Researcher: How does a nanobody cover exposed greasy side chains without stranding the charges and backbone groups between them? That is the problem at this site on a bacterial AMP-binding enzyme C-terminal domain-containing protein.

The target, possibly a single domain, is: MITGRNKDIIIRGGENISAKEVEELIGSHPKVDQVAVVGMPDPILGERVCAFLKPRGNETITFEEIISFLKEKKTSVLYLPERIEIIDEIPLTNVGKVDKKRLKQWIAEKLIQEGKMKTDG

The starting nanobody is: QVQLQESGGGLVEAGGSLRLSCLGSGLTSSIIAMGWFRQAPGKEREFVASIQWLDDRTNYADSVKGRFTISRDNAKNTVYLQMSSLKPEDTAVYYCAGAQRNRPTVWGQGTQVTVSS

Computed backbone of the complex, before any changes:
């Protein structure tokens, strides 16, 4: 069965996490306009879950707020994101779909820069 | 905040065995996985083994499969790396690392393993 190839899957420590299911959960939050969920590199787990959020209007969204919301909905700990990123616009491909490749590249680079600041400091 | 302390490194002959330990202290409830990494002189740090906290699922680098075993003591926030059939190419500083919910990966200071031929 090849349905897994048609699903957007994050492999976290060997566990398959559906990005679409995480997006549906987070997207139900009243402050969230759009959400895109990708895997980000992790030295121990291979991948971890990163959610890019576009807030509605001028709302302010925090990581703790999203986690509390998901816990109130009795979400499995496997589906809790490890990181959120607030962005003004979710990037689209030339055909109008969410450009997750670009988002993955962006978070991977940001993680590298955070590691450089720790080792340089 | 979590702190990690490795122990058990040393000098051993090729073919021999060592057991490394990693003791976690502090806010260890944030840990969701632990791993061992190693770094030989002039090389990048490389993954060796990991264990997930929730279900004890393990993963190993191909170069150590069948020779190394990662385990933990459920009562003590301690992770072990049992190394057997050691080879000179296993010589490295071995680091313990912990993946944390909502926080960056925490790293220990490392313990030297030297395998002589």
């Amino acid at each position: 069965m090849i349905t897994g190839r048609n699903k957007d899957i994050i492999i976290r420590g060997g566990e398959n996490i559906s990005a679409k299911e995480v997006e549906e959960l987070i997207g139900s939050h009243p402050k969230v306009d759009q959400v895109a969920v990708v895997g980000m590199p992790d030295p121990i787990l291979g991948e971890r879950v990163c959610a890019f959020l576009k807030p509605r209007g001028n709302e302010t969204i925090t990581f703790e707020e999203i986690i509390s919301f998901l816990k109130e909905k009795k979400t499995s700990v496997l589906y809790l994101p490890e990181r959120i990123e607030i962005i003004d616009e979710i990037p689209l491909t030339n055909v109008g779909k969410v450009d997750k490749k670009r988002l993955k590249q962006w978070i991977a680079e940001k993680l590298i820069q955070e590691g450089k600041m720790k080792t340089d400091g | 905040q979590v702190q990690l302390q490795e122990s058990g490194g040393g000098l051993v002959e090729a073919g021999g065995s060592l057991r490394l330990s990693c003791l976690g202290s502090g806010l260890t409830s944030s840990i969701i996985a632990m791993g061992w990494f190693r770094q030989a002189p002039g090389k990048e740090r490389e993954f060796v083994a990991s264990i997930q906290w929730l279900d004890d699922r393990t993963n190993y680098a191909d170069s150590v499969k069948g020779r190394f075993t990662i385990s933990r003591d459920n009562a003590k926030n301690t992770v072990y790396l049992q190394m057997s059939s050691l080879k000179p190419e296993d010589t490295a500083v071995y680091y313990c690392a912990g993946a944390q919910r909502n926080r960056p990966t925490v790293w220990g200071q490392g313990t030297q393993v030297t395998v002589s031929s």

Modeller: All structures and binding effects here are predictions, and none is measured. Numbering is sequential along each chain, with no antibody scheme. Initially, binder I32, A33, F37, A97, A99 and W107 gather around a target loop carrying P43, I44 and L45. In CDR2, Q52 and R57 reach target G13, and R57 also pairs with E15. In CDR3, Q100 meets target R48 and N102 meets F63. Each mutant is compared with the template, the best design so far.

Researcher: What does G35Y do? This CDR1 glycine only grazes target I44.

Modeller: The mutant is predicted to bind more weakly. It has no reliable pose, so I can only infer that a ring crowds the loop.

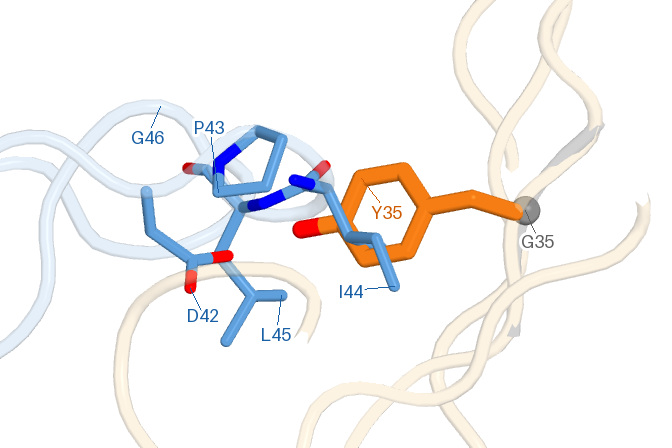
G35Y on the template's pose near target P43, I44 and L45, with the old side chain gray, the new one orange and target residues blue. Each close-up shows one of several predicted models, with close polar atoms joined by dashes; the discussion ignores those that don't recur across predictions.

Researcher: And A97F in CDR3, where the alanine rests against target I44?

Modeller: It comes out behind in the prediction, with its placement uncertain. A methyl group may already fill the available space.

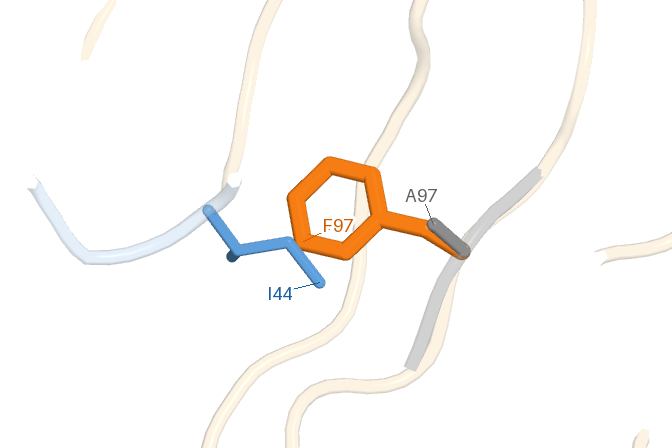
A97F on the template's pose beside target I44.

Researcher: What about G35K, at the glycine skimming target I44?

Modeller: The calculation disfavors it, and no dependable pose emerges. Lysine is flexible but long, and could bury a charge beside a hydrophobic residue.

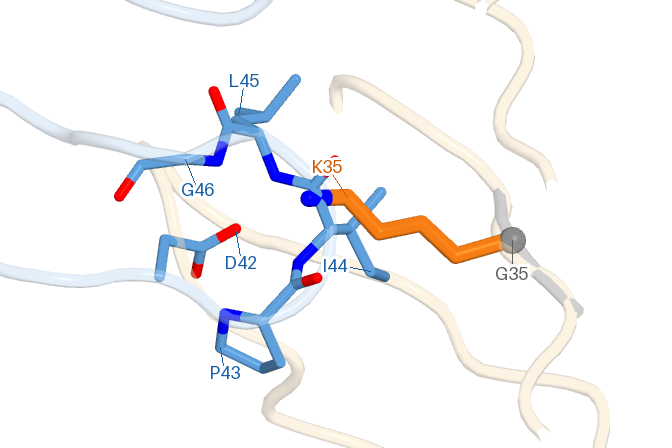
G35K on the template's pose near target D42, P43 and I44.

Researcher: Take M34V with R57K. M34 in CDR1 hardly touches target I44, while R57 hydrogen-bonds to the G13 backbone and forms a salt bridge with E15.

Modeller: This mutant is expected to be a stronger binder and becomes the template. V34 stays marginal, while K57 keeps the salt bridge and packs against E15 without the G13 bond. Binder Q52 trades its own G13 bond for one to target R12, and binder I32 leaves L45. CDR2 may sit more comfortably, but neither mutation can be credited alone.

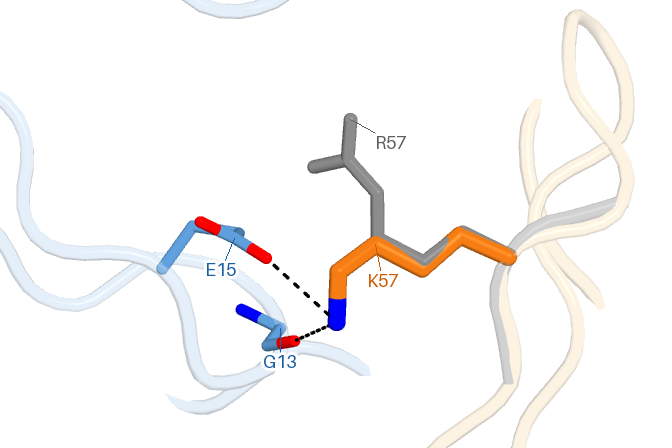
R57K near target G13 and E15, with the old binder laid onto the new pose.

Researcher: How does G98K fare? That CDR3 glycine has only glancing contact with target I44.

Modeller: It is far inferior by the score and has no trustworthy pose. The position may need glycine's small size or its backbone freedom.

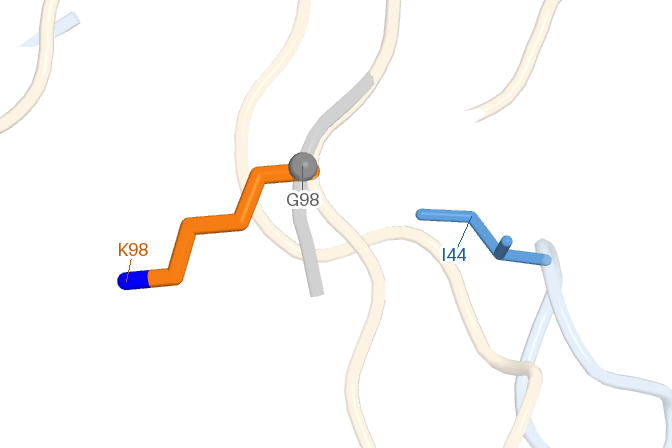
G98K on the template's pose beside target I44.

Researcher: What happens with R101W in CDR3, where the arginine lies against target F63?

Modeller: It is predicted to bind more tightly and is carried forward. W101 keeps F63 and adds target L80, P81 and E82. Binder N102 gains packing on F63 and a hydrogen bond to the I84 backbone, and binder L54 reaches L78, although K57 loses its packing on E15 and T105 its packing on P43. The broad indole probably covers this largely nonpolar patch better than a charged chain does.

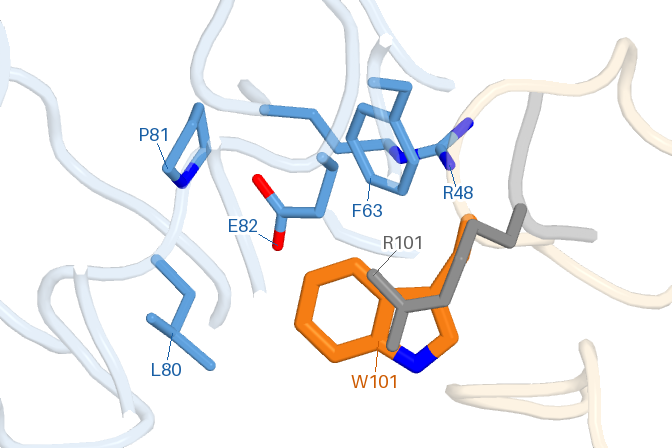
R101W among target F63, L80, P81 and E82.

Researcher: I32 in CDR1 now leans on target E82. What about I32G?

Modeller: The prediction is about level, so the template stays. G32 just brushes target R12, and binder W101 loses P81. The isoleucine's contact apparently adds little overall.

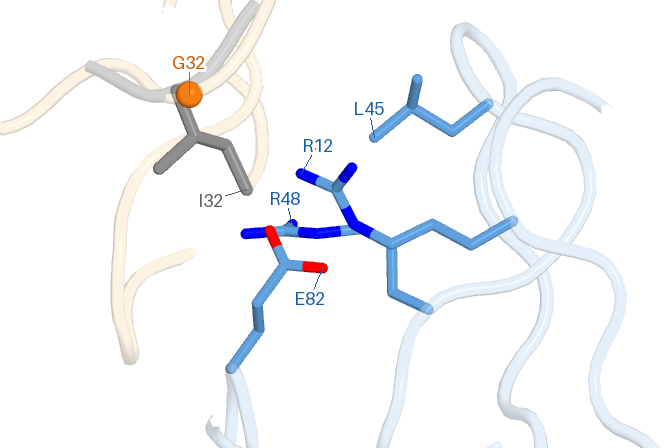
I32G near target R12, L45 and E82.

Researcher: And I32L, changing the branching of that side chain against target E82?

Modeller: It is expected to be a weaker binder. L32 still packs on E82, so the contacts do not explain the loss. Since glycine is tolerated, leucine may introduce strain.

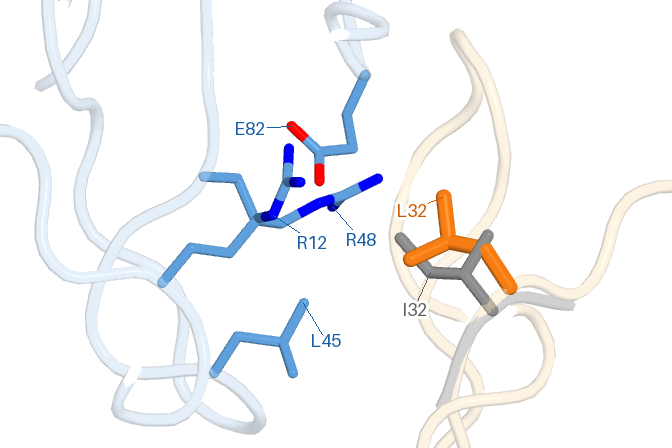
I32L near target R12, R48 and E82.

Researcher: What of T105W? This CDR3 threonine lightly touches target D42, P43, I44 and R48.

Modeller: It falls far behind in the prediction, without a settled pose. Several light contacts could mark a narrow gap that an indole cannot enter.

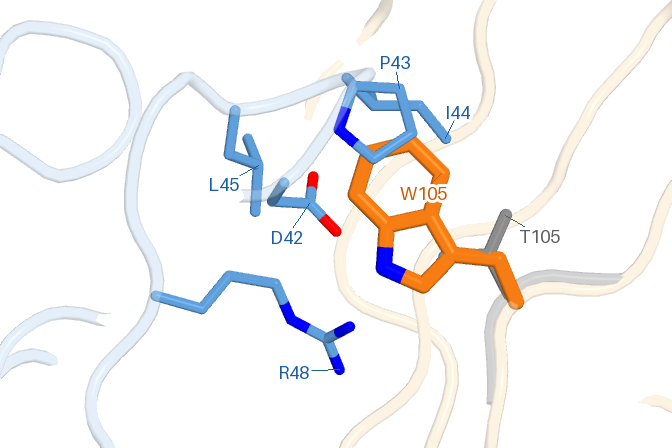
T105W on the template's pose near target D42, P43, I44 and R48.

Researcher: A99 in CDR3 just reaches target D42, I44 and R48. How does A99Y do?

Modeller: The calculation strongly disfavors it. No credible pose results, perhaps because tyrosine wedges the surfaces apart.

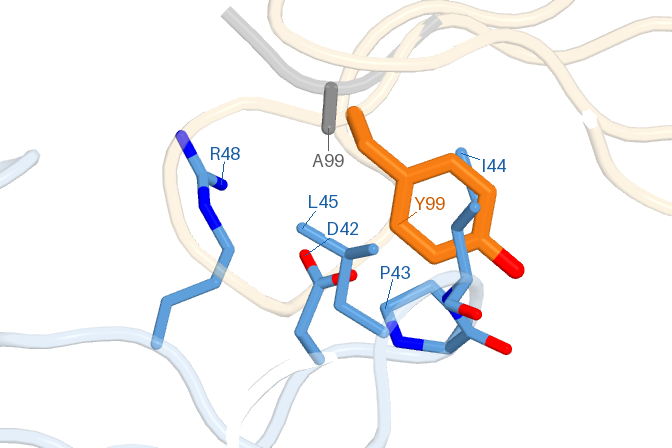
A99Y on the template's pose near target D42, I44 and R48.

Researcher: Would G35I, a hydrophobic replacement for the glycine grazing target I44, change things?

Modeller: It is predicted to bind much more weakly, with no reliable placement. Aromatic, charged and aliphatic replacements all lose here, which suggests a problem of space or backbone shape.

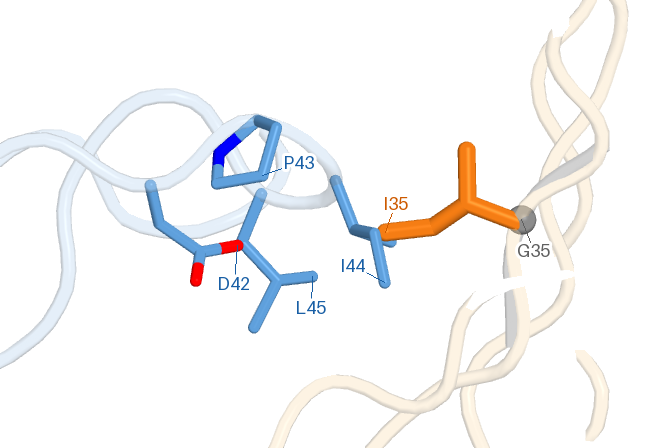
G35I on the template's pose near target P43, I44 and L45.

Researcher: Consider Q52E with A97Y. In this template, Q52 hydrogen-bonds to target R12 and the G13 backbone and packs on L45, while A97 barely meets I44.

Modeller: The pair is far inferior by the score, and its pose is unresolved. Glutamate might suit R12 but cannot donate a hydrogen bond to a backbone carbonyl, and tyrosine may crowd I44 as phenylalanine seemed to. Their effects cannot be separated.

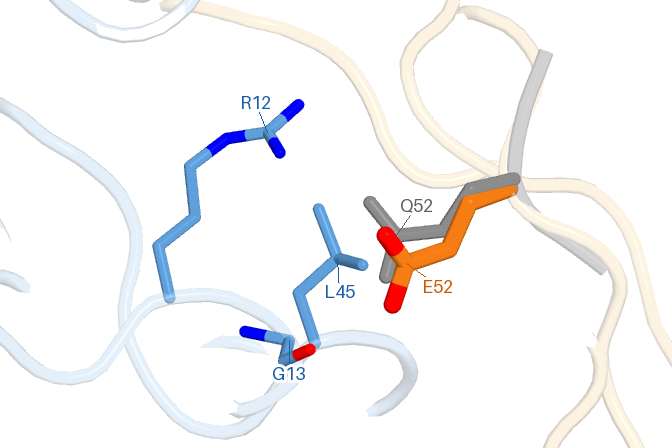
Q52E on the template's pose near target R12, G13 and L45.

Researcher: What about N102Y? This CDR3 asparagine packs on target F63, pairs backbone to backbone with E82 and hydrogen-bonds to the I84 backbone.

Modeller: It is expected to be a much weaker binder, and its pose is doubtful. A compact amide can bond to a strand's edge at close range, where a tyrosine probably cannot fit.

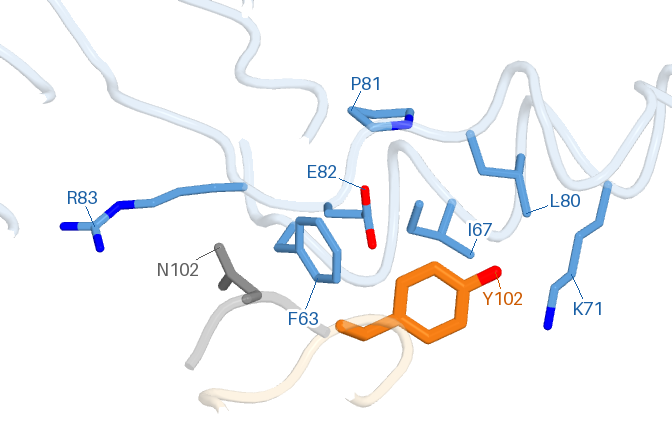
N102Y near target F63, E82 and R83.

Researcher: And I31L, at a CDR1 position with no lasting target contact?

Modeller: It comes out far ahead in the prediction and becomes the template. L31 makes no steady contact either, while binder L54 loses target L78 and W101 loses P81. The contacts do not account for the gain, though an effect on CDR1's shape is possible.

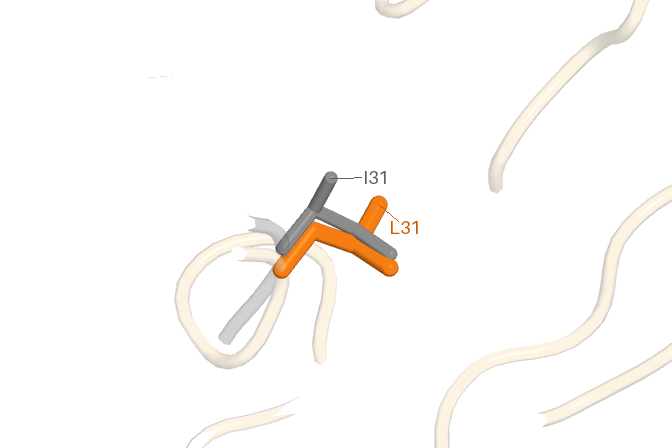
I31L, with no target residue close enough to be drawn.

Researcher: How does N102Y behave in this template, where the asparagine still holds target F63, E82 and I84?

Modeller: Again it is strongly disfavored by the calculation, with no dependable pose. The same result in both backgrounds suggests a local requirement.

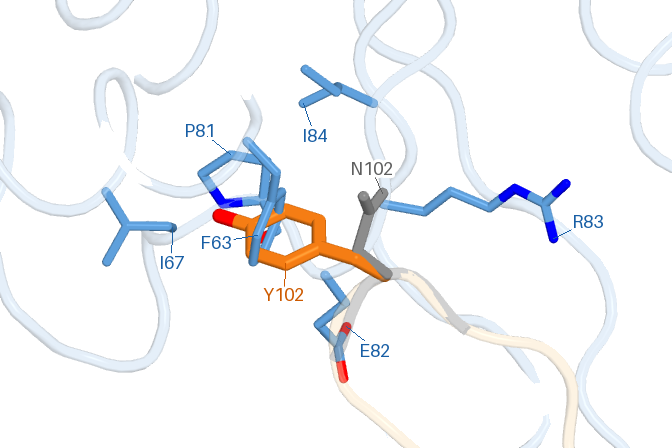
N102Y on the template's pose near target F63, E82 and I84.

Researcher: What does W101E do, given that the tryptophan covers target F63, L80 and E82?

Modeller: The mutant is predicted to bind far more weakly and cannot be placed with confidence. It probably sacrifices nonpolar coverage while bringing a negative charge close to E82.

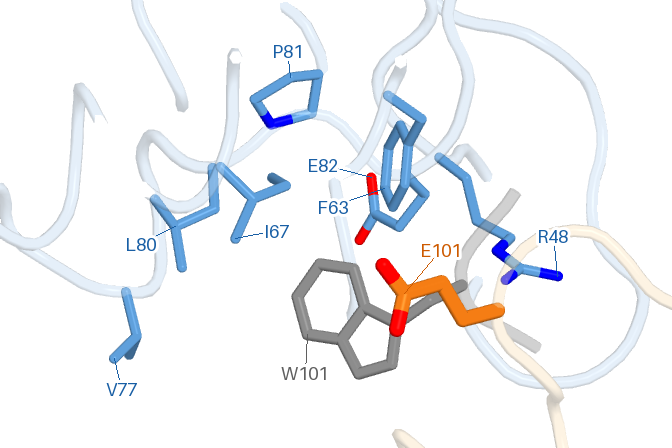
W101E near target F63, L80 and E82.

Researcher: Take G35A with N102I. The glycine skims target I44, and the asparagine contacts F63 and the backbones of E82 and I84.

Modeller: That mutant is far inferior by the score and lacks a convincing pose. Isoleucine has no side-chain hydrogen bond to offer, and even alanine might crowd position 35, but either mutation could be responsible.

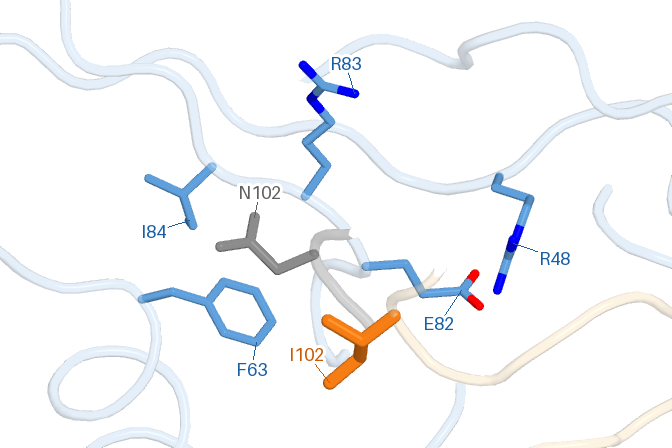
N102I near target F63, E82 and I84.

Researcher: What about S50R, where the CDR2 serine scarcely touches target I44?

Modeller: It comes out behind in the prediction. Yet R50 packs on target G13, I44 and L45 and hydrogen-bonds to the I44 backbone, while binder L54 regains L78. The cost of burying a charge may outweigh those additions.

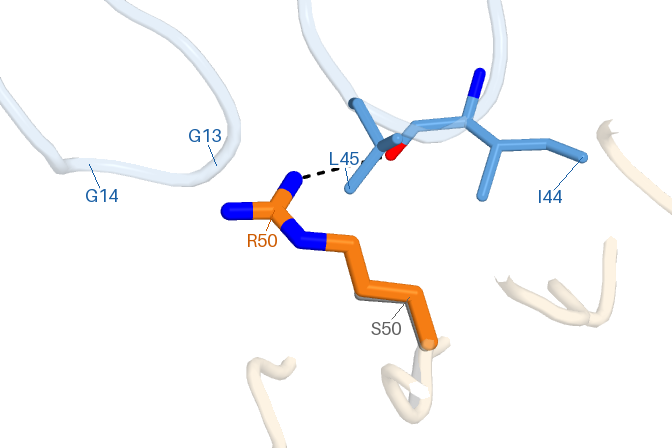
S50R near target G13, I44 and L45.

Researcher: Which design is best overall?

Modeller: The one carrying I31L, M34V, R57K and R101W. It is predicted to bind far more tightly than the start, with a confidently modelled interface.

Its sequence is: QVQLQESGGGLVEAGGSLRLSCLGSGLTSSLIAVGWFRQAPGKEREFVASIQWLDDKTNYADSVKGRFTISRDNAKNTVYLQMSSLKPEDTAVYYCAGAQWNRPTVWGQGTQVTVSS

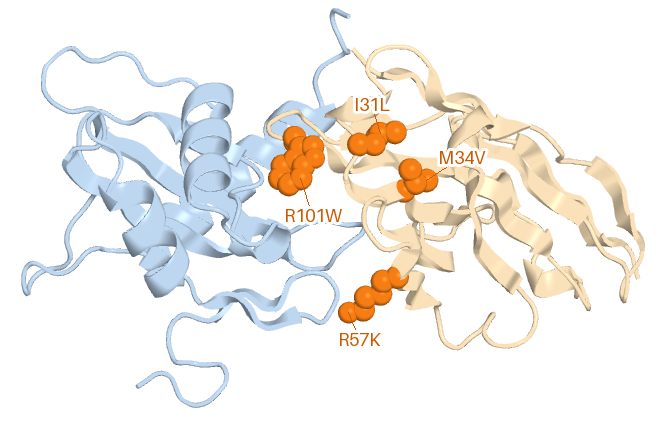
The final complex, with the target pale blue, the binder pale orange and side chains that differ from the start as orange spheres.

Researcher: So what does this target want from a binder?

Modeller: The predictions favor a close fit around target P43, I44 and L45. Binder A33, F37, A97 and W107 supply the packing, and positions 35, 50, 97, 98, 99 and 105 do best with their original small residues. Light contact there need not mean spare room.

Bulk is favored at binder 101, as a tryptophan over target F63 and L80. Beside it, N102 offers a small amide for the I84 backbone, and the backbone of Q100 bonds to target R48. In CDR2, the favored design has Q52 bonding to target R12 and a positive K57 pairing with E15. Leucine is preferred at binder 31, for reasons the contacts leave open, but not at 32.

The calculations argue against large or charged additions around target I44, an acid at binder 101, and a bulky replacement for N102.